Researcher: The target is a GIY-YIG catalytic domain-containing protein from Bacillota: MDRKKELKEQYKQMKSEMGIFAVRTKDGTKYFLETTQNLKGKINSTRFQLQHGSHPNKAMQNEWNQRGENNFVIEILEKLEYDKDDETKTDYSEELSIMKMLWEEKLNKN

The starting nanobody, numbered sequentially along its chain, is: EVQLVESGGGLVQPGGSLRLSCAASRFTLNIYAMYWVRQAPGKGLEWVSEIITWLGTTKYPDSVKGRFTISRDNAKNTLYLQMNSLRPEDTAVYYCAALDLRLRLRRRRDRLYRGQGTLVTVSS

Backbone model:
Amino acid sequence: MDRKKELKEQYKQMKSEMGIFAVRTKDGTKYFLETTQNLKGKINSTRFQLQHGSHPNKAMQNEWNQRGENNFVIEILEKLEYDKDDETKTDYSEELSIMKMLWEEKLNKN
Amino acid sequence: EVQLVESGGGLVQPGGSLRLSCAASRFTLNIYAMYWVRQAPGKGLEWVSEIITWLGTTKYPDSVKGRFTISRDNAKNTLYLQMNSLRPEDTAVYYCAALDLRLRLRRRRDRLYRGQGTLVTVSS
Repeated sequence: MDRKKELKEQYKQMKSEMGIFAVRTKDGTKYFLETTQNLKGKINSTRFQLQHGSHPNKAMQNEWNQRGENNFVIEILEKLEYDKDDETKTDYSEELSIMKMLWEEKLNKN
Repeated sequence: EVQLVESGGGLVQPGGSLRLSCAASRFTLNIYAMYWVRQAPGKGLEWVSEIITWLGTTKYPDSVKGRFTISRDNAKNTLYLQMNSLRPEDTAVYYCAALDLRLRLRRRRDRLYRGQGTLVTVSS
């Protein structure tokens, strides 16, 4: 067993998932898109902020307050893959911006 | 589908300048990454600039950084490459190219859609 290979696999599995998620009403009539390099952490902090009335997006916070938490879904729309050919790359903000634009175009055409 | 037509190539002396144009039609540029790529005699394709038009971001390899500038005229749907301080090693056929941002995101640059090219010769 190659211990170096085993440690690399464990480190790889510890990488945060990145991508785009939606905060949307269950009926789908209102949605807000967010991107992040840490999906789990950002979704958790977003739910906490909305529950305590402290989310910086006031339009989102107002809808949450009006509709109630039980009428919202926070869901991952798409994950962004890490660059397999450049393991030193740590900033994916450009790719996440592209992903958000593509999702906004997709949802607006529907 | 996408139509790209390059122009502005020619013979220029070392140290000179040249501006290439790429007329684009049949698409909205904001969902594409746009490129200038070149092929020197006997060599493979080399990218020399990228613009992601929706973001306004530009990129250049070290070989041309500071000498080449990519830009866009939205009213004319035209992409430009300003080439300054030209060197003999810049001699190549230059192509305007486009990559759908969905394909860019999946790193499928093998799917570039490119024009026929314009020849730039840098020689005394």

Modeller: All structures and binding outcomes here are computed predictions, not measurements.

Researcher: What does R102->F do in the binder's CDR3, where the arginine rests against target L102?

Modeller: It is predicted to be harmful. The candidate has no reliable bound arrangement, so its contacts cannot tell us why.

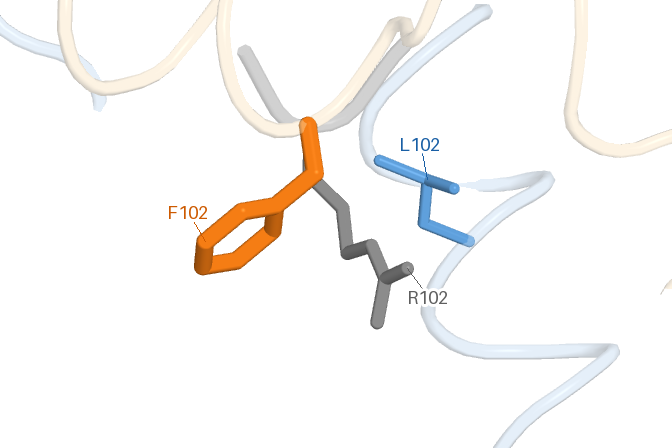
R102->F beside target L102, with the old side chain gray, the new one orange and target residues blue. Here and below, any dashes link polar atoms that lie close in one sampled model; some don't hold up in repeat predictions, and the text doesn't count them.

Researcher: And L101->I/R107->I in the same loop? Binder L101 touches target I98, while R107 lies against target D83 and forms a salt bridge with it.

Modeller: The pair is less likely to bind, by the model, and its placement is uncertain. Losing the salt bridge may matter, but the two effects cannot be separated.

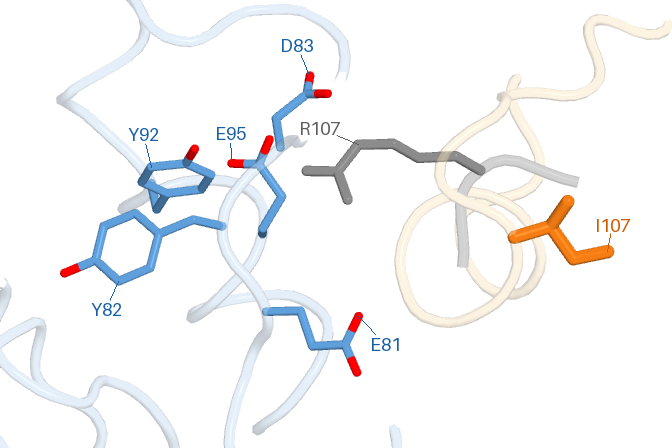
R107->I among target E81, Y82, D83, Y92 and E95.

Researcher: What about R107->N alone, changing that same partner of target D83?

Modeller: This is also predicted to be harmful, with no dependable pose. Asparagine is polar but short and neutral, so this acidic patch probably favors arginine's reach and charge.

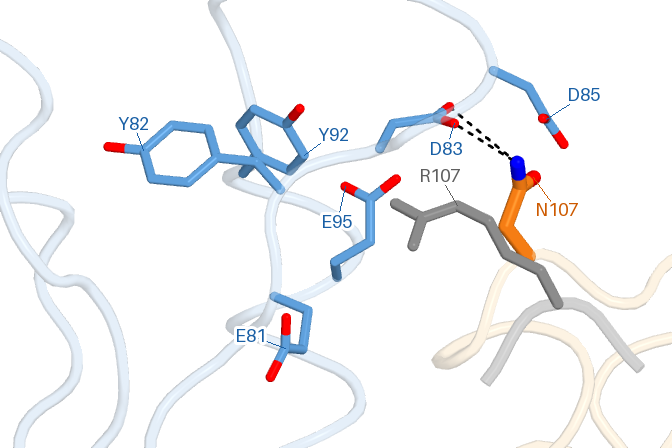
R107->N among target E81, Y82, D83, D85, Y92 and E95.

Researcher: Binder T53, in CDR2, makes no consistent contact with the target. How does T53->V fare?

Modeller: By the model, it is more likely to bind, and it replaces the starting design as the reference for comparison. Valine makes no lasting contact either, and neighboring binder I52 leaves target E94. The contacts do not explain the gain.

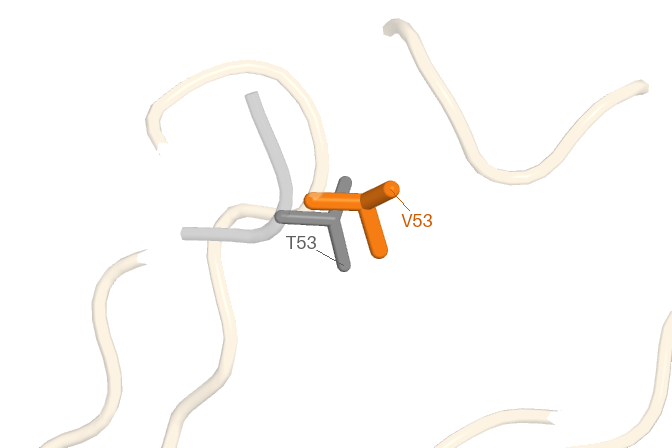
T53->V, with no target residue near enough to draw.

Researcher: In this reference, CDR3's L105 nestles among target L80, E95, I98 and M99. What happens with L105->R?

Modeller: The candidate is far less likely to bind, by the model, and finds no convincing pose. Despite target E95, the pocket is mostly hydrophobic, and burying a long, charged side chain there is probably costly.

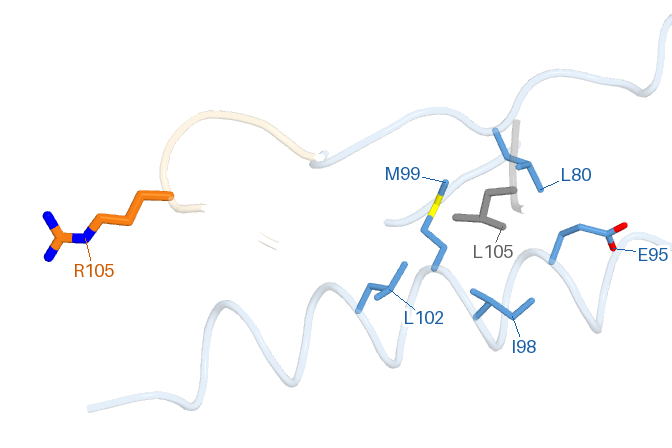
L105->R laid onto the reference pose, with target L80, E95, I98, M99 and L102.

Researcher: How about R104->Y next door, where the binder's arginine forms a salt bridge with target E94?

Modeller: It is predicted to be very helpful, and this candidate becomes the reference. Tyrosine packs against target I98, and binder W54 gains contact with target S97 and I98, while binder L55 leaves S97. Binder E50 no longer sits near the like-charged target E94, although binder K59 now approaches target K89. Better coverage of the helix's hydrophobic face seems to outweigh the lost salt bridge.

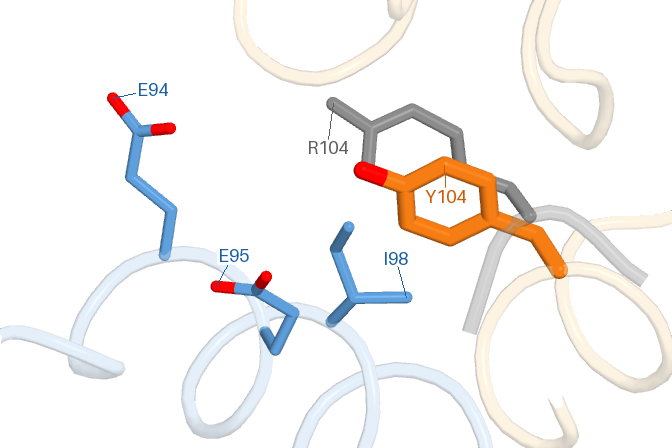
R104->Y beside target E94, E95 and I98.

Researcher: Take L55->E/K59->Y in CDR2. The leucine leans on target E94 and I98, and the lysine is near target K89.

Modeller: Together they are predicted to be very harmful, and no clear complex emerges. Glutamate may sacrifice packing while repelling target E94, though the tyrosine could also contribute.

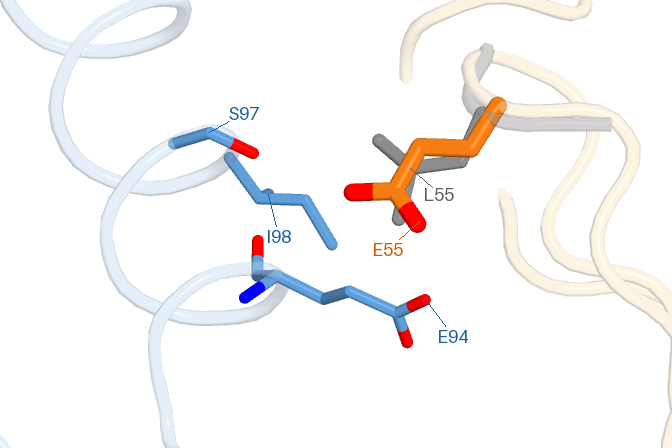
L55->E laid onto the reference pose, with target E94, S97 and I98.

Researcher: Binder R102 still rests on target L102. What does R102->Y give?

Modeller: It is predicted to be harmless, and the reference stays. Tyrosine only grazes target L102; binder R106 gains a salt bridge to target E78, and binder L105 loses target L80. Arginine appears dispensable here. The contacts do not explain why phenylalanine fares worse, and that comparison uses a different reference.

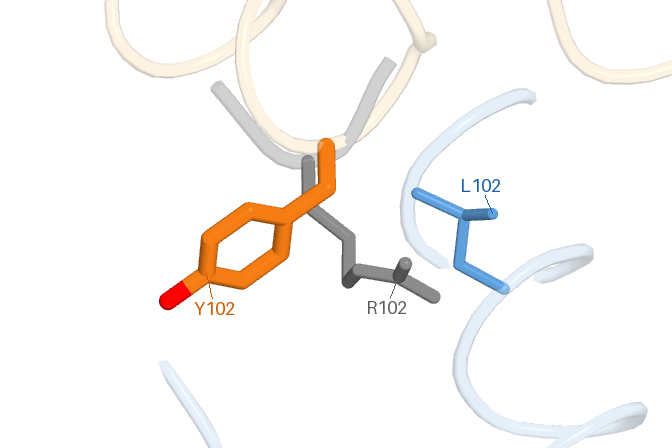
R102->Y beside target L102.

Researcher: What about L105->A, at the binder leucine surrounded by target L80, E95, I98 and M99?

Modeller: By the model, binding becomes far less likely, with no trustworthy pose. Alanine is nonpolar but presumably too small to fill the pocket, suggesting that size matters as well as hydrophobicity.

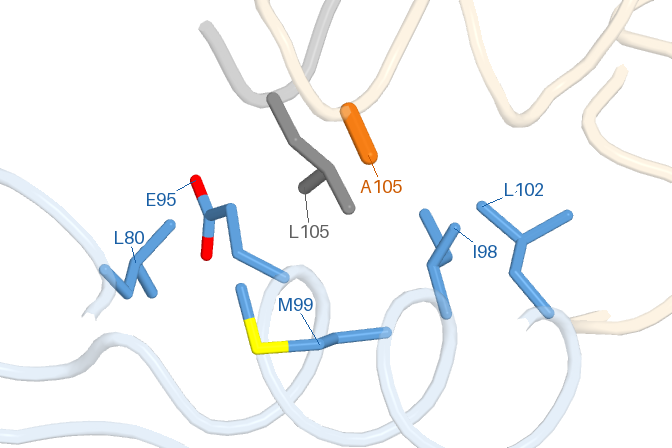
L105->A among target L80, E95, I98, M99 and L102.

Researcher: And L55->K, replacing the binder leucine that lies on target E94 and I98?

Modeller: That is predicted to be harmless, but it is not carried forward. Lysine just brushes target S97, and binder K59 is no longer close to target K89. A positive charge near this acidic surface may compensate for the lost packing.

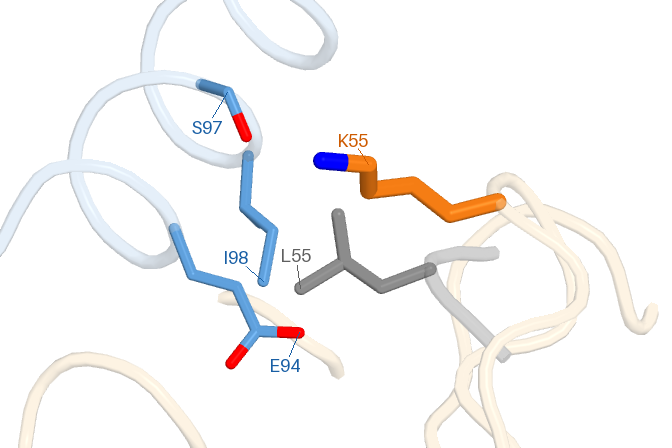
L55->K near target E94, S97 and I98.

Researcher: Binder L101 sits against target I98. How does L101->F compare?

Modeller: The candidate is about as likely to bind, by the model, so the reference keeps leucine. Phenylalanine reaches target I98, M101 and L102, but binder R102 loses its own contact with L102. The ring may simply take over its neighbor's packing.

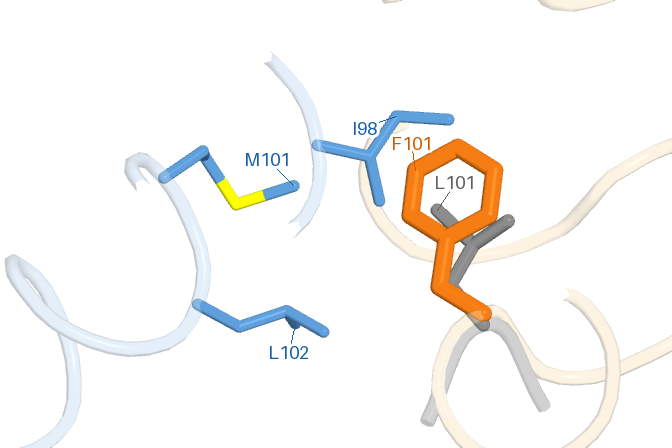
L101->F beside target I98, M101 and L102.

Researcher: In CDR1, neither T28 nor I31 touches the target consistently. What comes of T28->S/I31->K?

Modeller: The pair is predicted to be helpful, and both substitutions enter the reference. Binder K31 forms a salt bridge with target E105, S28 makes no stable contact, and binder R102 leaves target L102. The new charge pairing is the plausible cause, but no candidate isolates it.

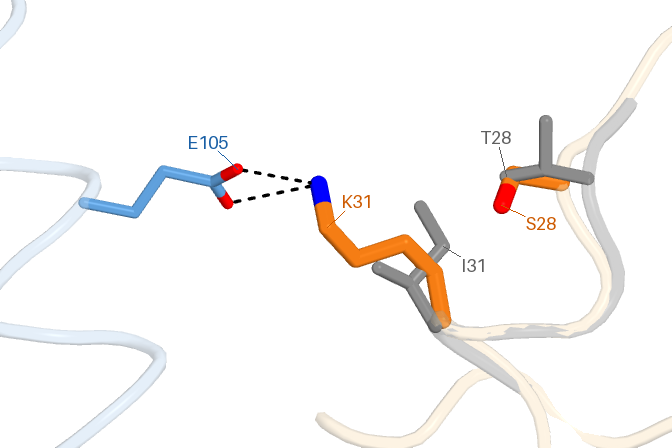
T28->S/I31->K, with target E105.

Researcher: Consider Y104->P/R106->L in CDR3. The tyrosine covers target I98, and the arginine only skims target E78.

Modeller: This candidate is much less likely to bind, by the model, and cannot be placed with confidence. Proline removes the aromatic ring and may distort the loop, while leucine removes a positive charge near an acidic residue. Either or both could be responsible.

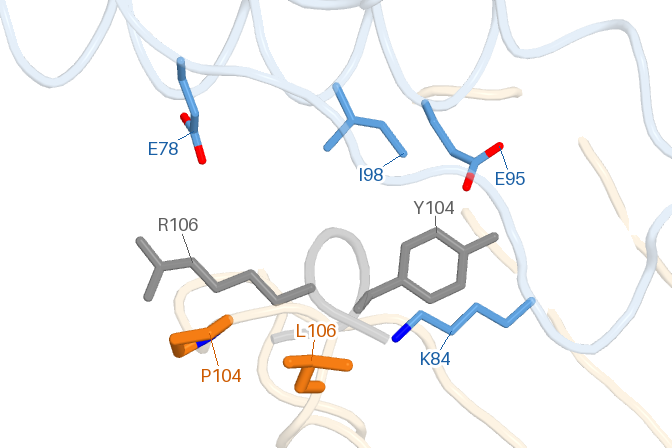
Y104->P/R106->L laid onto the reference pose, with target E78, K84, E95 and I98.

Researcher: What does T57->F do in CDR2, where the threonine lightly touches target E94?

Modeller: It is predicted to be very harmful. Phenylalanine presses against target E94, and binder L55 loses its contact there. A bulky nonpolar ring may crowd that leucine and shield the carboxylate from water without offering a hydrogen bond.

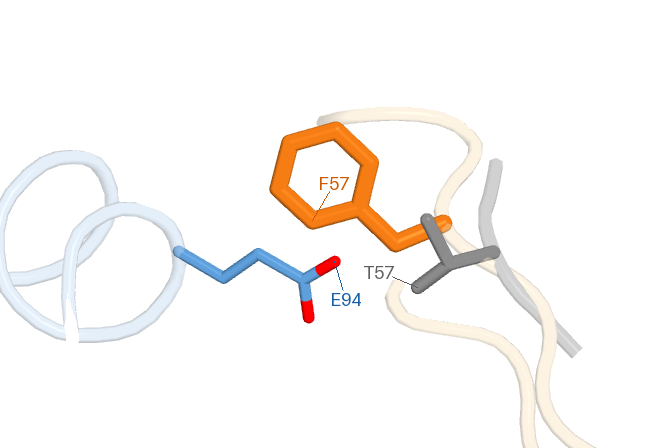
T57->F beside target E94.

Researcher: And L105->F/R107->Q? Binder L105 occupies the pocket of target L80, E95, I98 and M99. Binder R107 now hydrogen-bonds to the backbone of target E81, lies along D83 and forms a salt bridge with E95.

Modeller: The model makes this pair far less likely to bind and gives no reliable pose. The ring may fit the pocket poorly, and glutamine cannot keep a salt bridge, but their separate effects are unknown.

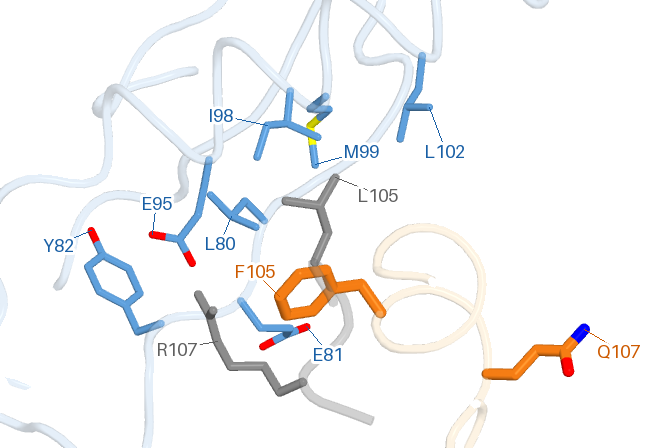
L105->F/R107->Q laid onto the reference pose, with target L80, E81, Y82, E95, I98, M99 and L102.

Researcher: What about Y104->W, where the binder's tyrosine rests on target I98?

Modeller: It is predicted to be harmless, leaving the reference unchanged. Tryptophan contacts target E95 and I98, and binder K59, R106 and R107 gain salt bridges to target E94, E78 and D83, respectively. However, binder L105 loses target L80, and R107 loses its hydrogen bond to target E81. These changes seem to balance, with either aromatic ring covering I98.

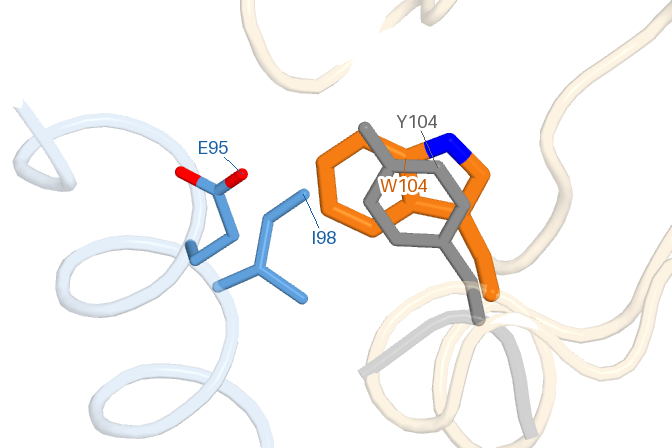
Y104->W beside target E95 and I98.

Researcher: Which candidate is best overall?

Modeller: The one carrying T28->S/I31->K/T53->V/R104->Y. By the model, it is far more likely to bind than the starting design, and its predicted interface is moderately confident. Its sequence is: EVQLVESGGGLVQPGGSLRLSCAASRFSLNKYAMYWVRQAPGKGLEWVSEIIVWLGTTKYPDSVKGRFTISRDNAKNTLYLQMNSLRPEDTAVYYCAALDLRLYLRRRRDRLYRGQGTLVTVSS

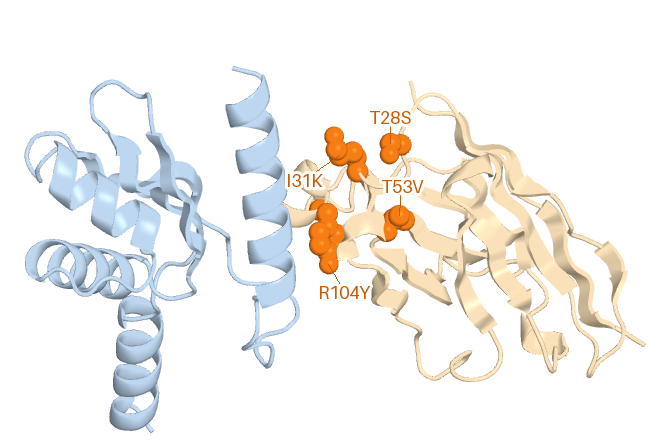
The whole final complex, with the target pale blue, the binder pale orange and side chains that differ from the start as orange spheres.

Researcher: What does this target want from a binder?

Modeller: The predictions favor hydrophobic packing on the helix around target I98, bordered by positive charges that meet its acidic neighbors. At the center, they favor leucine at binder position 105 and a large aromatic, tyrosine or tryptophan, at 104, supported by binder W54, L55 and L101. At the edges, they favor binder R107 against target E81, D83 and E95, and probably binder K31 against target E105, though that lysine appears only alongside S28. Valine is preferred to threonine at binder position 53, for no evident reason.

The binder tolerates lysine at 55, phenylalanine at 101 and tyrosine at 102, without predicted gain. The predictions argue against shrinking or charging position 105, removing the arginine at 107, and placing phenylalanine at 57 or 102. Glutamate at 55 and proline at 104 also look worth avoiding, although that evidence comes only from paired substitutions.